The target is the thiosulfate sulfurtransferase GlpE from Eubacteriales: MNGNWPLEITFENLDQMPPGLYLDIRDKASYLAGHHPRFMHAPLDQIGLWSKQLDRSRPIYLVCEHGDRAKAVALKLREQGYQAFSLIGGMYQYAMTFNPLYY

The starting binder is a nanobody (VHH), numbered sequentially along its chain: EVQLVESGGGLVQAGGSLGLSCSASGLISDIISTGWYRQAPGKQREFVARINSGGRTYYADTVKGRFTISRDNAKNTVYLQMNSLKPEDTAVYYCSSLLRDGEMYWGQGTLVTVSS

Every structure described here is a computed model, and every binding outcome a prediction rather than a measurement.

## Variant 1: Gly102Trp

One would expect the Gly102Trp variant to bind far more weakly than the starting nanobody, which serves as the working design unless a variant improves on it. In the binder's CDR3 loop, the backbone of Gly102 hydrogen-bonds to target Arg78. With tryptophan there, no reliable binding geometry emerges, suggesting that the loop needs glycine's small size or backbone freedom.

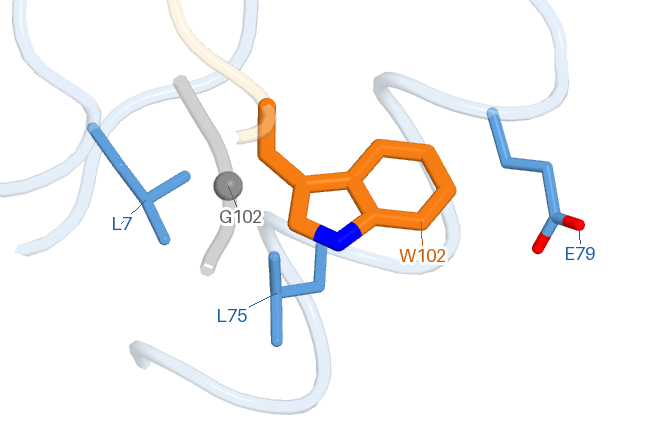
Gly102Trp, with the old residue in gray, the new in orange, and target Leu7, Leu75 and Glu79 in blue. In every panel, a dashed line is a polar contact in that particular model; some don't hold up in repeat predictions, and the text doesn't count them.

## Variant 2: Arg50Gly

Arg50Gly is predicted to be strongly affinity-reducing. Arg50, in CDR2, only grazes target Arg78 through Gly81, yet without it the binder's placement becomes uncertain. Such light contacts do not explain so large a loss.

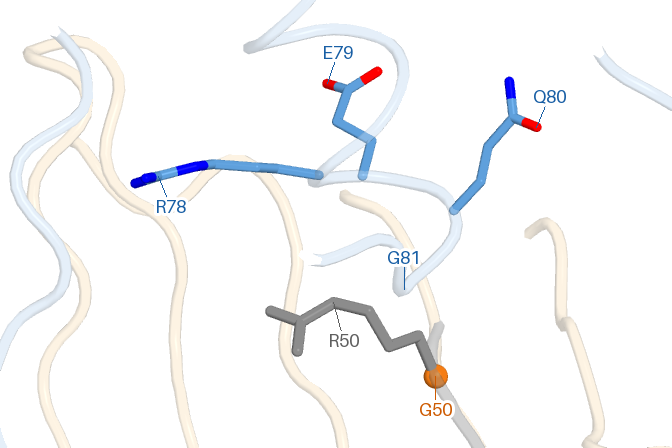
Arg50Gly, superimposed on the earlier design's pose, with target Arg78, Glu79, Gln80 and Gly81.

## Variant 3: Leu98Gly + Arg100Leu

The affinity of Leu98Gly + Arg100Leu is estimated to be far below the working design's. In CDR3, Leu98 rests against the target's helical Leu75, Arg78 and Glu79, while Arg100 just reaches Leu75. The variant has no well-defined complex. Lost leucine packing is a plausible cause, though the two edits cannot be separated.

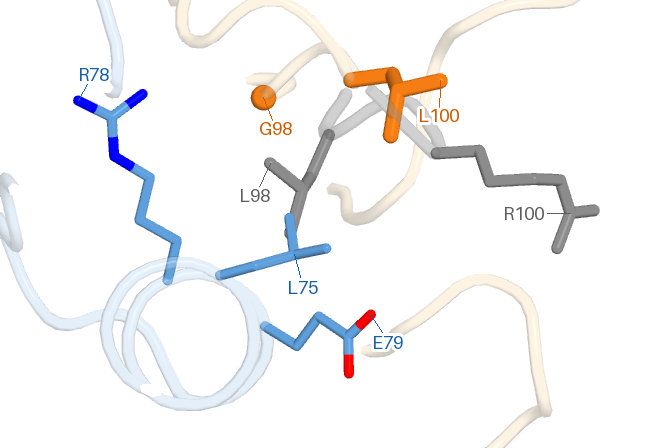
Leu98Gly + Arg100Leu with target Leu75, Arg78 and Glu79.

## Variant 4: Tyr105Gln

As modelled, Tyr105Gln looks like a much worse binder than the working design. Tyr105 of CDR3 merely brushes target Asn4, which leaves unexplained why the glutamine variant cannot be placed reliably.

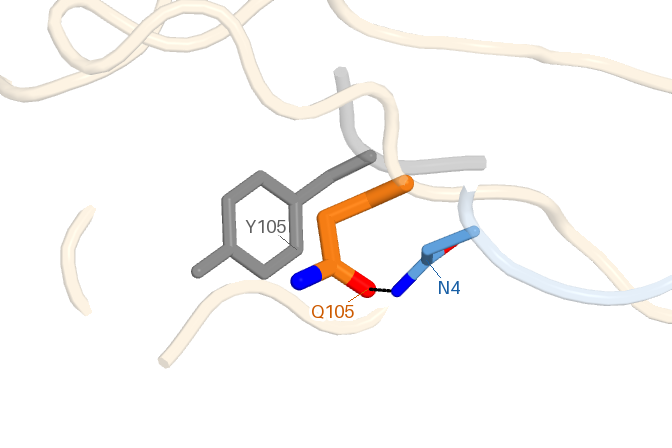
Tyr105Gln with target Asn4.

## Variant 5: Tyr58Leu + Gly102Tyr

One would expect Tyr58Leu + Gly102Tyr to bind far more weakly than the working design. Tyr58 of CDR2 lies against target Gln80, and binder Gly102 makes the backbone bond to target Arg78; the contacts of their replacements are uncertain. The result echoes Gly102Trp, but Tyr58Leu may also contribute.

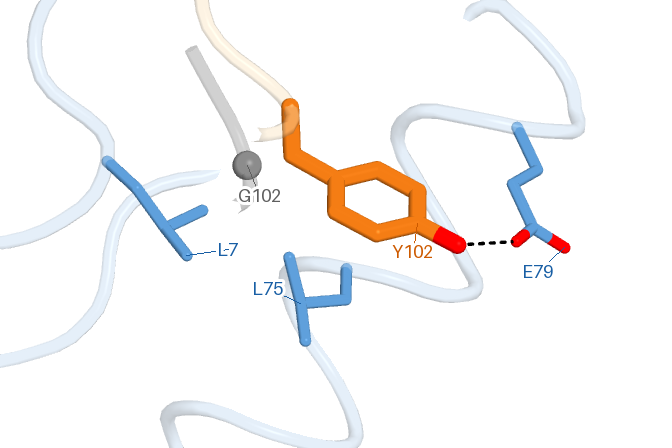
Gly102Tyr with target Leu7, Leu75 and Glu79.

## Variant 6: Ser33Thr

The prediction classes Ser33Thr as strongly affinity-reducing. Ser33 of CDR1 sits against target Glu79, whereas the threonine variant finds no dependable fit. Threonine keeps the hydroxyl, so its added methyl group may crowd the site.

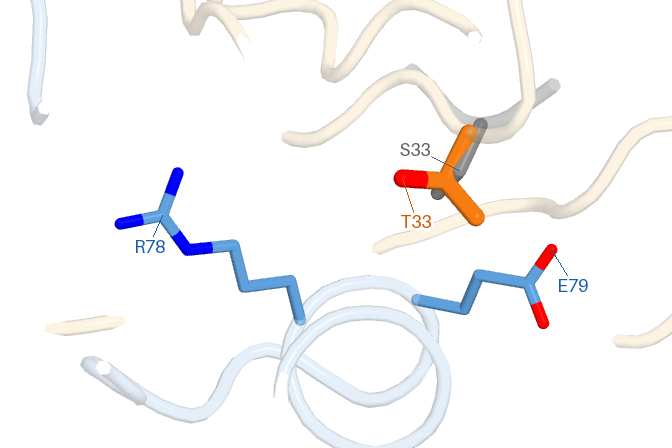
Ser33Thr, overlaid on the earlier design's pose, with target Arg78 and Glu79.

## Variant 7: Tyr59Arg

The Tyr59Arg variant's affinity is estimated to be higher than the working design's. Tyr59 of CDR2 has only marginal contact with target Arg56, and the new arginine makes no persistent target contact, so direct interactions do not explain the gain. Tyr59Arg joins the working design.

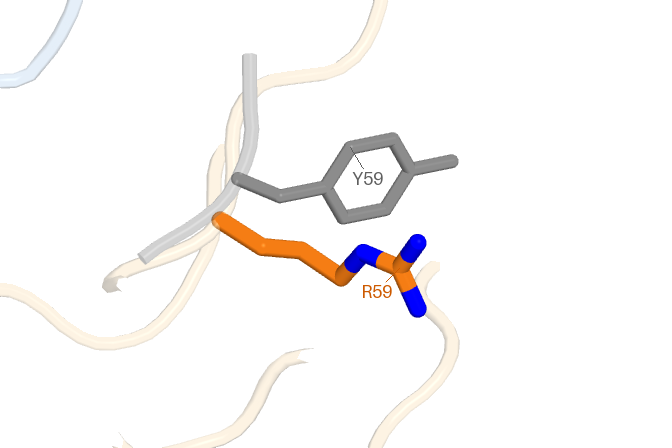
Tyr59Arg, with no target residue near enough to draw.

## Variant 8: Ile32Leu

In the model, Ile32Leu looks like a much worse binder than the new working design. Ile32 of CDR1 presses against target Glu79; with leucine, the binding arrangement is unresolved. Since the two are isomers, the position of the side-chain branch probably matters.

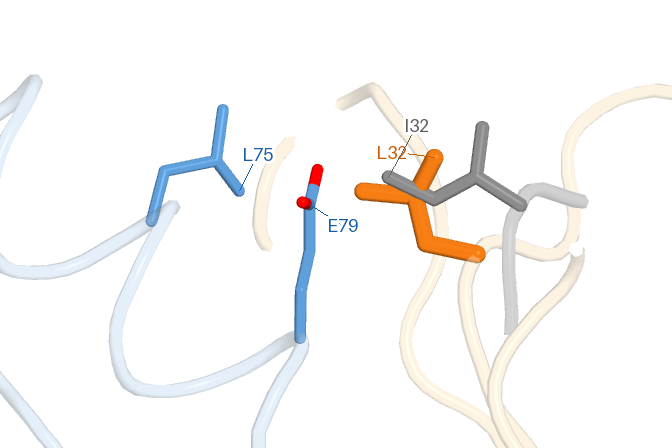
Ile32Leu with target Leu75 and Glu79.

## Variant 9: Arg100Leu + Tyr105Lys

One would expect Arg100Leu + Tyr105Lys to bind far more weakly than the working design. Binder Arg100 skims target Leu75, and binder Tyr105 now rests against target Asn4. The variant yields no trustworthy complex. Losing the aromatic ring could account for this, as with Tyr105Gln, but Arg100Leu may share responsibility.

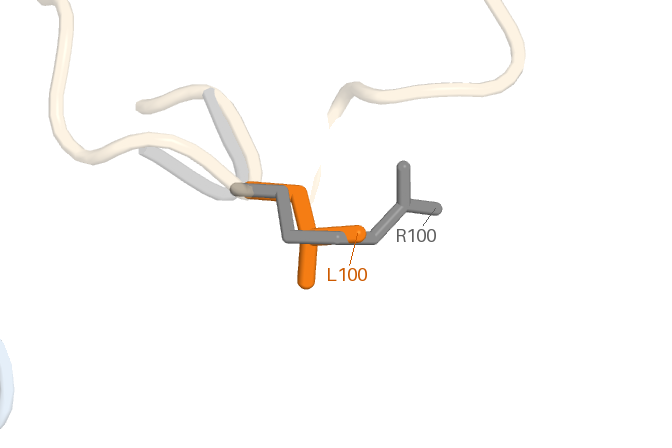
Arg100Leu, superimposed on the earlier design's pose, with no target residue near enough to draw.

## Variant 10: Met104Phe

Met104Phe is computed to be strongly affinity-reducing. Met104 of CDR3 nestles against target Trp5 and Arg78, and its backbone hydrogen-bonds to that of Trp5. Phenylalanine leaves the binder's position in doubt. Although also hydrophobic, its rigid ring may not fit where flexible methionine does.

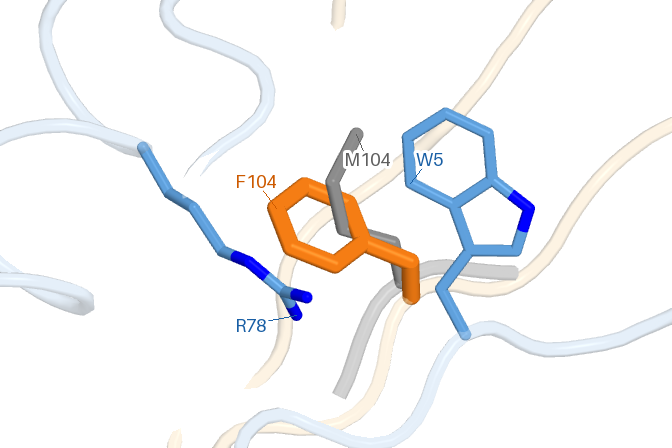
Met104Phe, overlaid on the earlier design's pose, with target Trp5 and Arg78.

## Variant 11: Leu98Phe + Tyr105Asp

The affinity of Leu98Phe + Tyr105Asp is estimated to be far lower than the working design's. One edit enlarges the side chain facing target Leu75, Arg78 and Glu79; the other trades the ring against target Asn4 for a short carboxylate. No clear binding mode results, and either edit could be responsible.

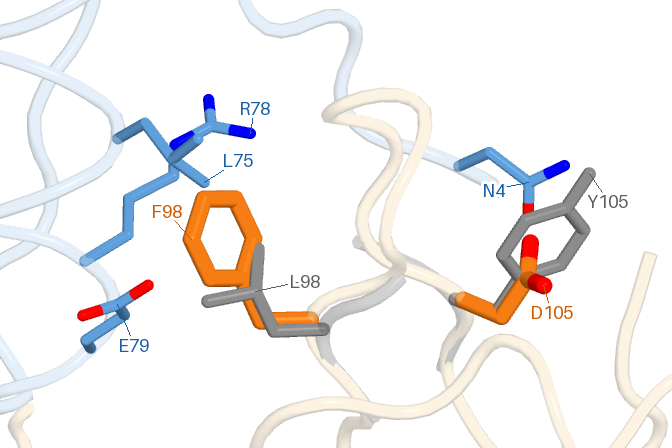
Leu98Phe + Tyr105Asp, overlaid on the earlier design's pose, with target Asn4, Leu75, Arg78 and Glu79.

## Variant 12: Glu103Val

As modelled, Glu103Val looks like a better binder than the working design. Glu103 of CDR3 lightly touches target Trp5, Pro6 and Arg78; valine does the same and also grazes target Asn4. The contacts scarcely change, but an uncharged side chain may better suit the largely nonpolar tryptophan and proline rings. Glu103Val is carried forward alongside Tyr59Arg.

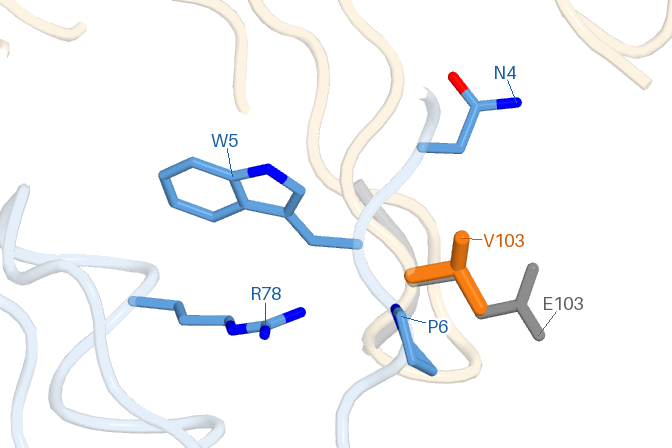
Glu103Val with target Asn4, Trp5, Pro6 and Arg78.

## Variant 13: Met104Asp

One would expect Met104Asp to bind more weakly than the working design. Aspartate forms a salt bridge with target Arg78, but gives up methionine's packing against target Trp5 and Arg78 and its backbone bond to Trp5.

Elsewhere, binder Ile32 shifts from target Glu79 to Leu75, and binder Ser33 gains packing against Glu79 and a hydrogen bond to its backbone. Framework Arg45 and Glu46 lose their contacts with target Gln83 and Ser57, respectively. The new charge pair apparently does not repay what is lost.

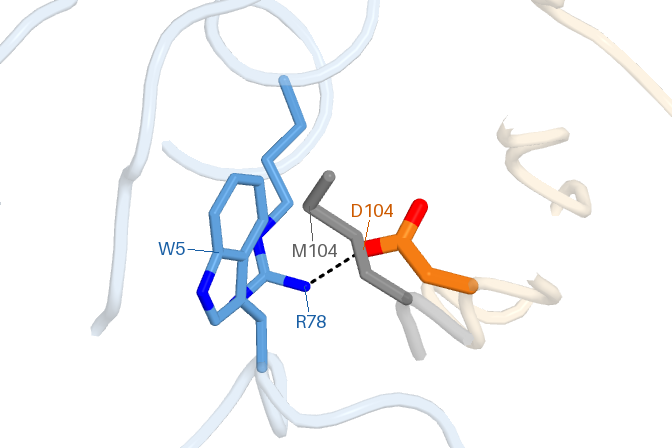
Met104Asp with target Trp5 and Arg78.

## Variant 14: Asn52His + Asp101Tyr

Asn52His + Asp101Tyr is predicted to be strongly affinity-reducing. In CDR2, histidine loses the faint contact that Asn52 makes with target Glu79. In CDR3, tyrosine brushes target Leu7 much as Asp101 does. These small changes neither explain the loss nor single out an edit.

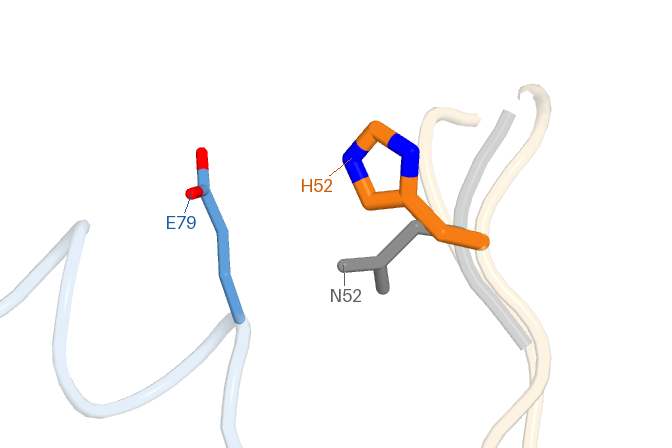
Asn52His with target Glu79.

## Variant 15: Leu98His

The Leu98His variant's affinity is estimated to be far below the working design's, and its placement is unreliable. Binder Leu98 offers a nonpolar surface to target Leu75 and, presumably, to the aliphatic stems of Arg78 and Glu79. A flat, polar imidazole is probably a poor substitute.

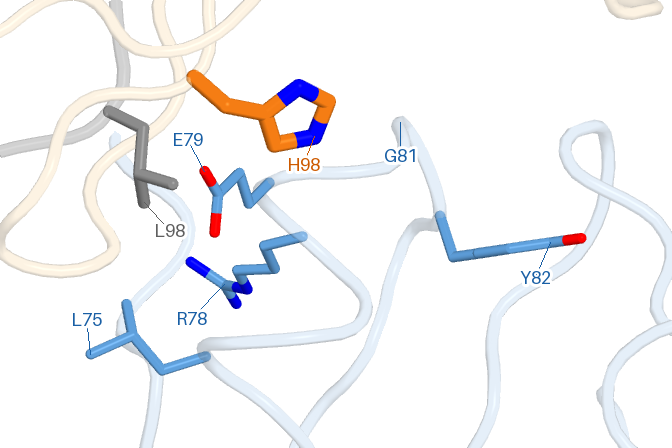
Leu98His with target Leu75, Arg78, Glu79, Gly81 and Tyr82.

## Variant 16: Tyr58Asp + Val103Met

In the model, Tyr58Asp + Val103Met looks like a better binder than the working design. Binder position 58 exchanges packing against target Gln80 for a salt bridge with target Arg56. The longer methionine settles onto target Asn4, Trp5 and Pro6, which valine only grazes.

Binder Arg50 now lies against target Gln80 and hydrogen-bonds to the backbone of target Glu79. It also approaches target Arg56, a repulsion that the new aspartate may soften. Neither edit can be credited alone, and both enter the working design.

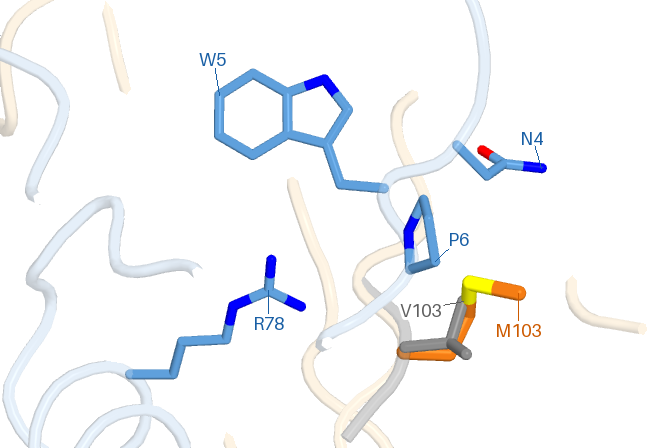
Val103Met with target Asn4, Trp5, Pro6 and Arg78.

## Variant 17: Ser53Thr

One would expect Ser53Thr to bind about as tightly as the working design. Neither residue keeps contact with the target from this CDR2 position, which may be why the extra methyl group is tolerated. The edit is not retained.

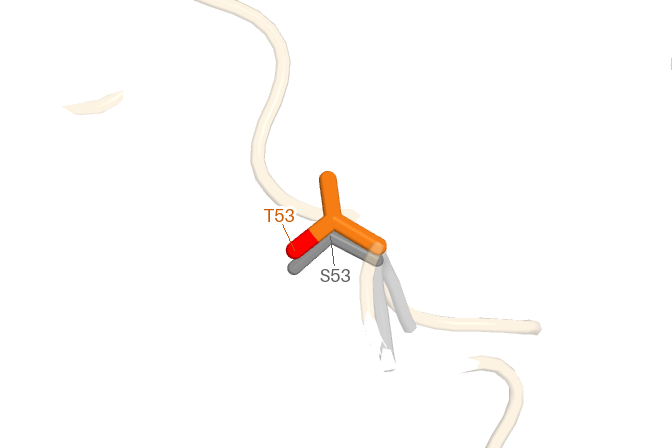
Ser53Thr, with no target residue near enough to draw.

## Variant 18: Leu98Arg

The prediction classes Leu98Arg as strongly affinity-reducing. Leucine's packing against target Leu75, Arg78 and Glu79 gives way to an ill-defined complex. Arginine could in principle pair with Glu79, but all the replacements tried here are consistent with a need for leucine's shape and nonpolar surface.

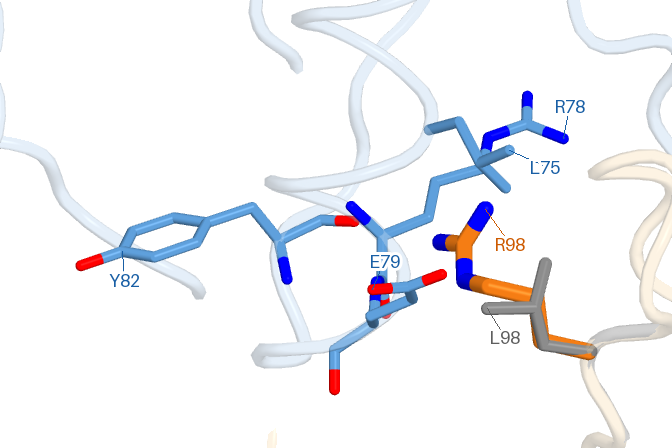
Leu98Arg, superimposed on the earlier design's pose, with target Leu75, Arg78, Glu79 and Tyr82.

## The resulting design

The best design is variant 16, which differs from the start by Tyr58Asp + Tyr59Arg + Glu103Met. It is predicted to bind far better than the starting nanobody, through a confidently modelled interface.

Its sequence is: EVQLVESGGGLVQAGGSLGLSCSASGLISDIISTGWYRQAPGKQREFVARINSGGRTDRADTVKGRFTISRDNAKNTVYLQMNSLKPEDTAVYYCSSLLRDGMMYWGQGTLVTVSS

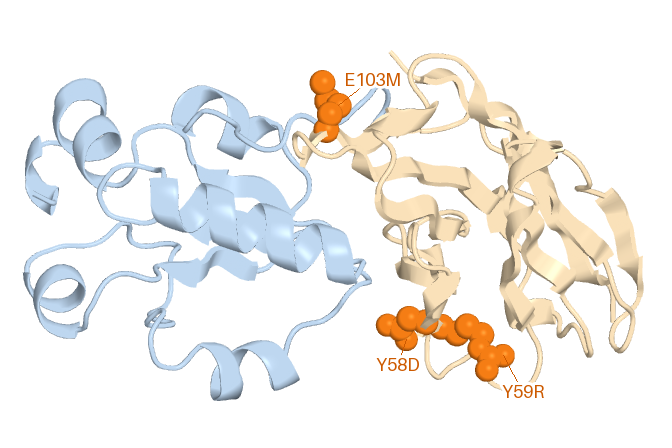
The whole final complex, with the target in pale blue, the binder in pale orange, and side chains that differ from the start as orange spheres.

## What GlpE wants from a binder

Along the target helix from Leu75 to Gln80, the predictions favor closely fitting aliphatic side chains, Leu98 and Ile32, with a small serine at position 33. They also favor keeping binder Gly102, whose backbone bonds to target Arg78, and binder Arg50, which bonds to the backbone of target Glu79 and Gln80.

At the target's N-terminal loop, Asn4 to Pro6, they favor nonpolar side chains at binder positions 103 and 104, both methionine in the best design, and tyrosine at 105. Near target Arg56, Asp58 supplies a complementary charge, although it is tested only together with Met103. Binder Arg59 is favored without an evident contact. The framework completes the modelled interface through Tyr37, Gln44 to Phe47 and Trp106, none of which is varied.

The predictions argue against bulky rings at binder positions 102 and 104, polar replacements for Leu98, altered branching at 32 and 33, and trading Met104's packing for a salt bridge. They also caution against treating a lightly contacting residue, such as Arg50 or Tyr105 in the starting nanobody, as dispensable.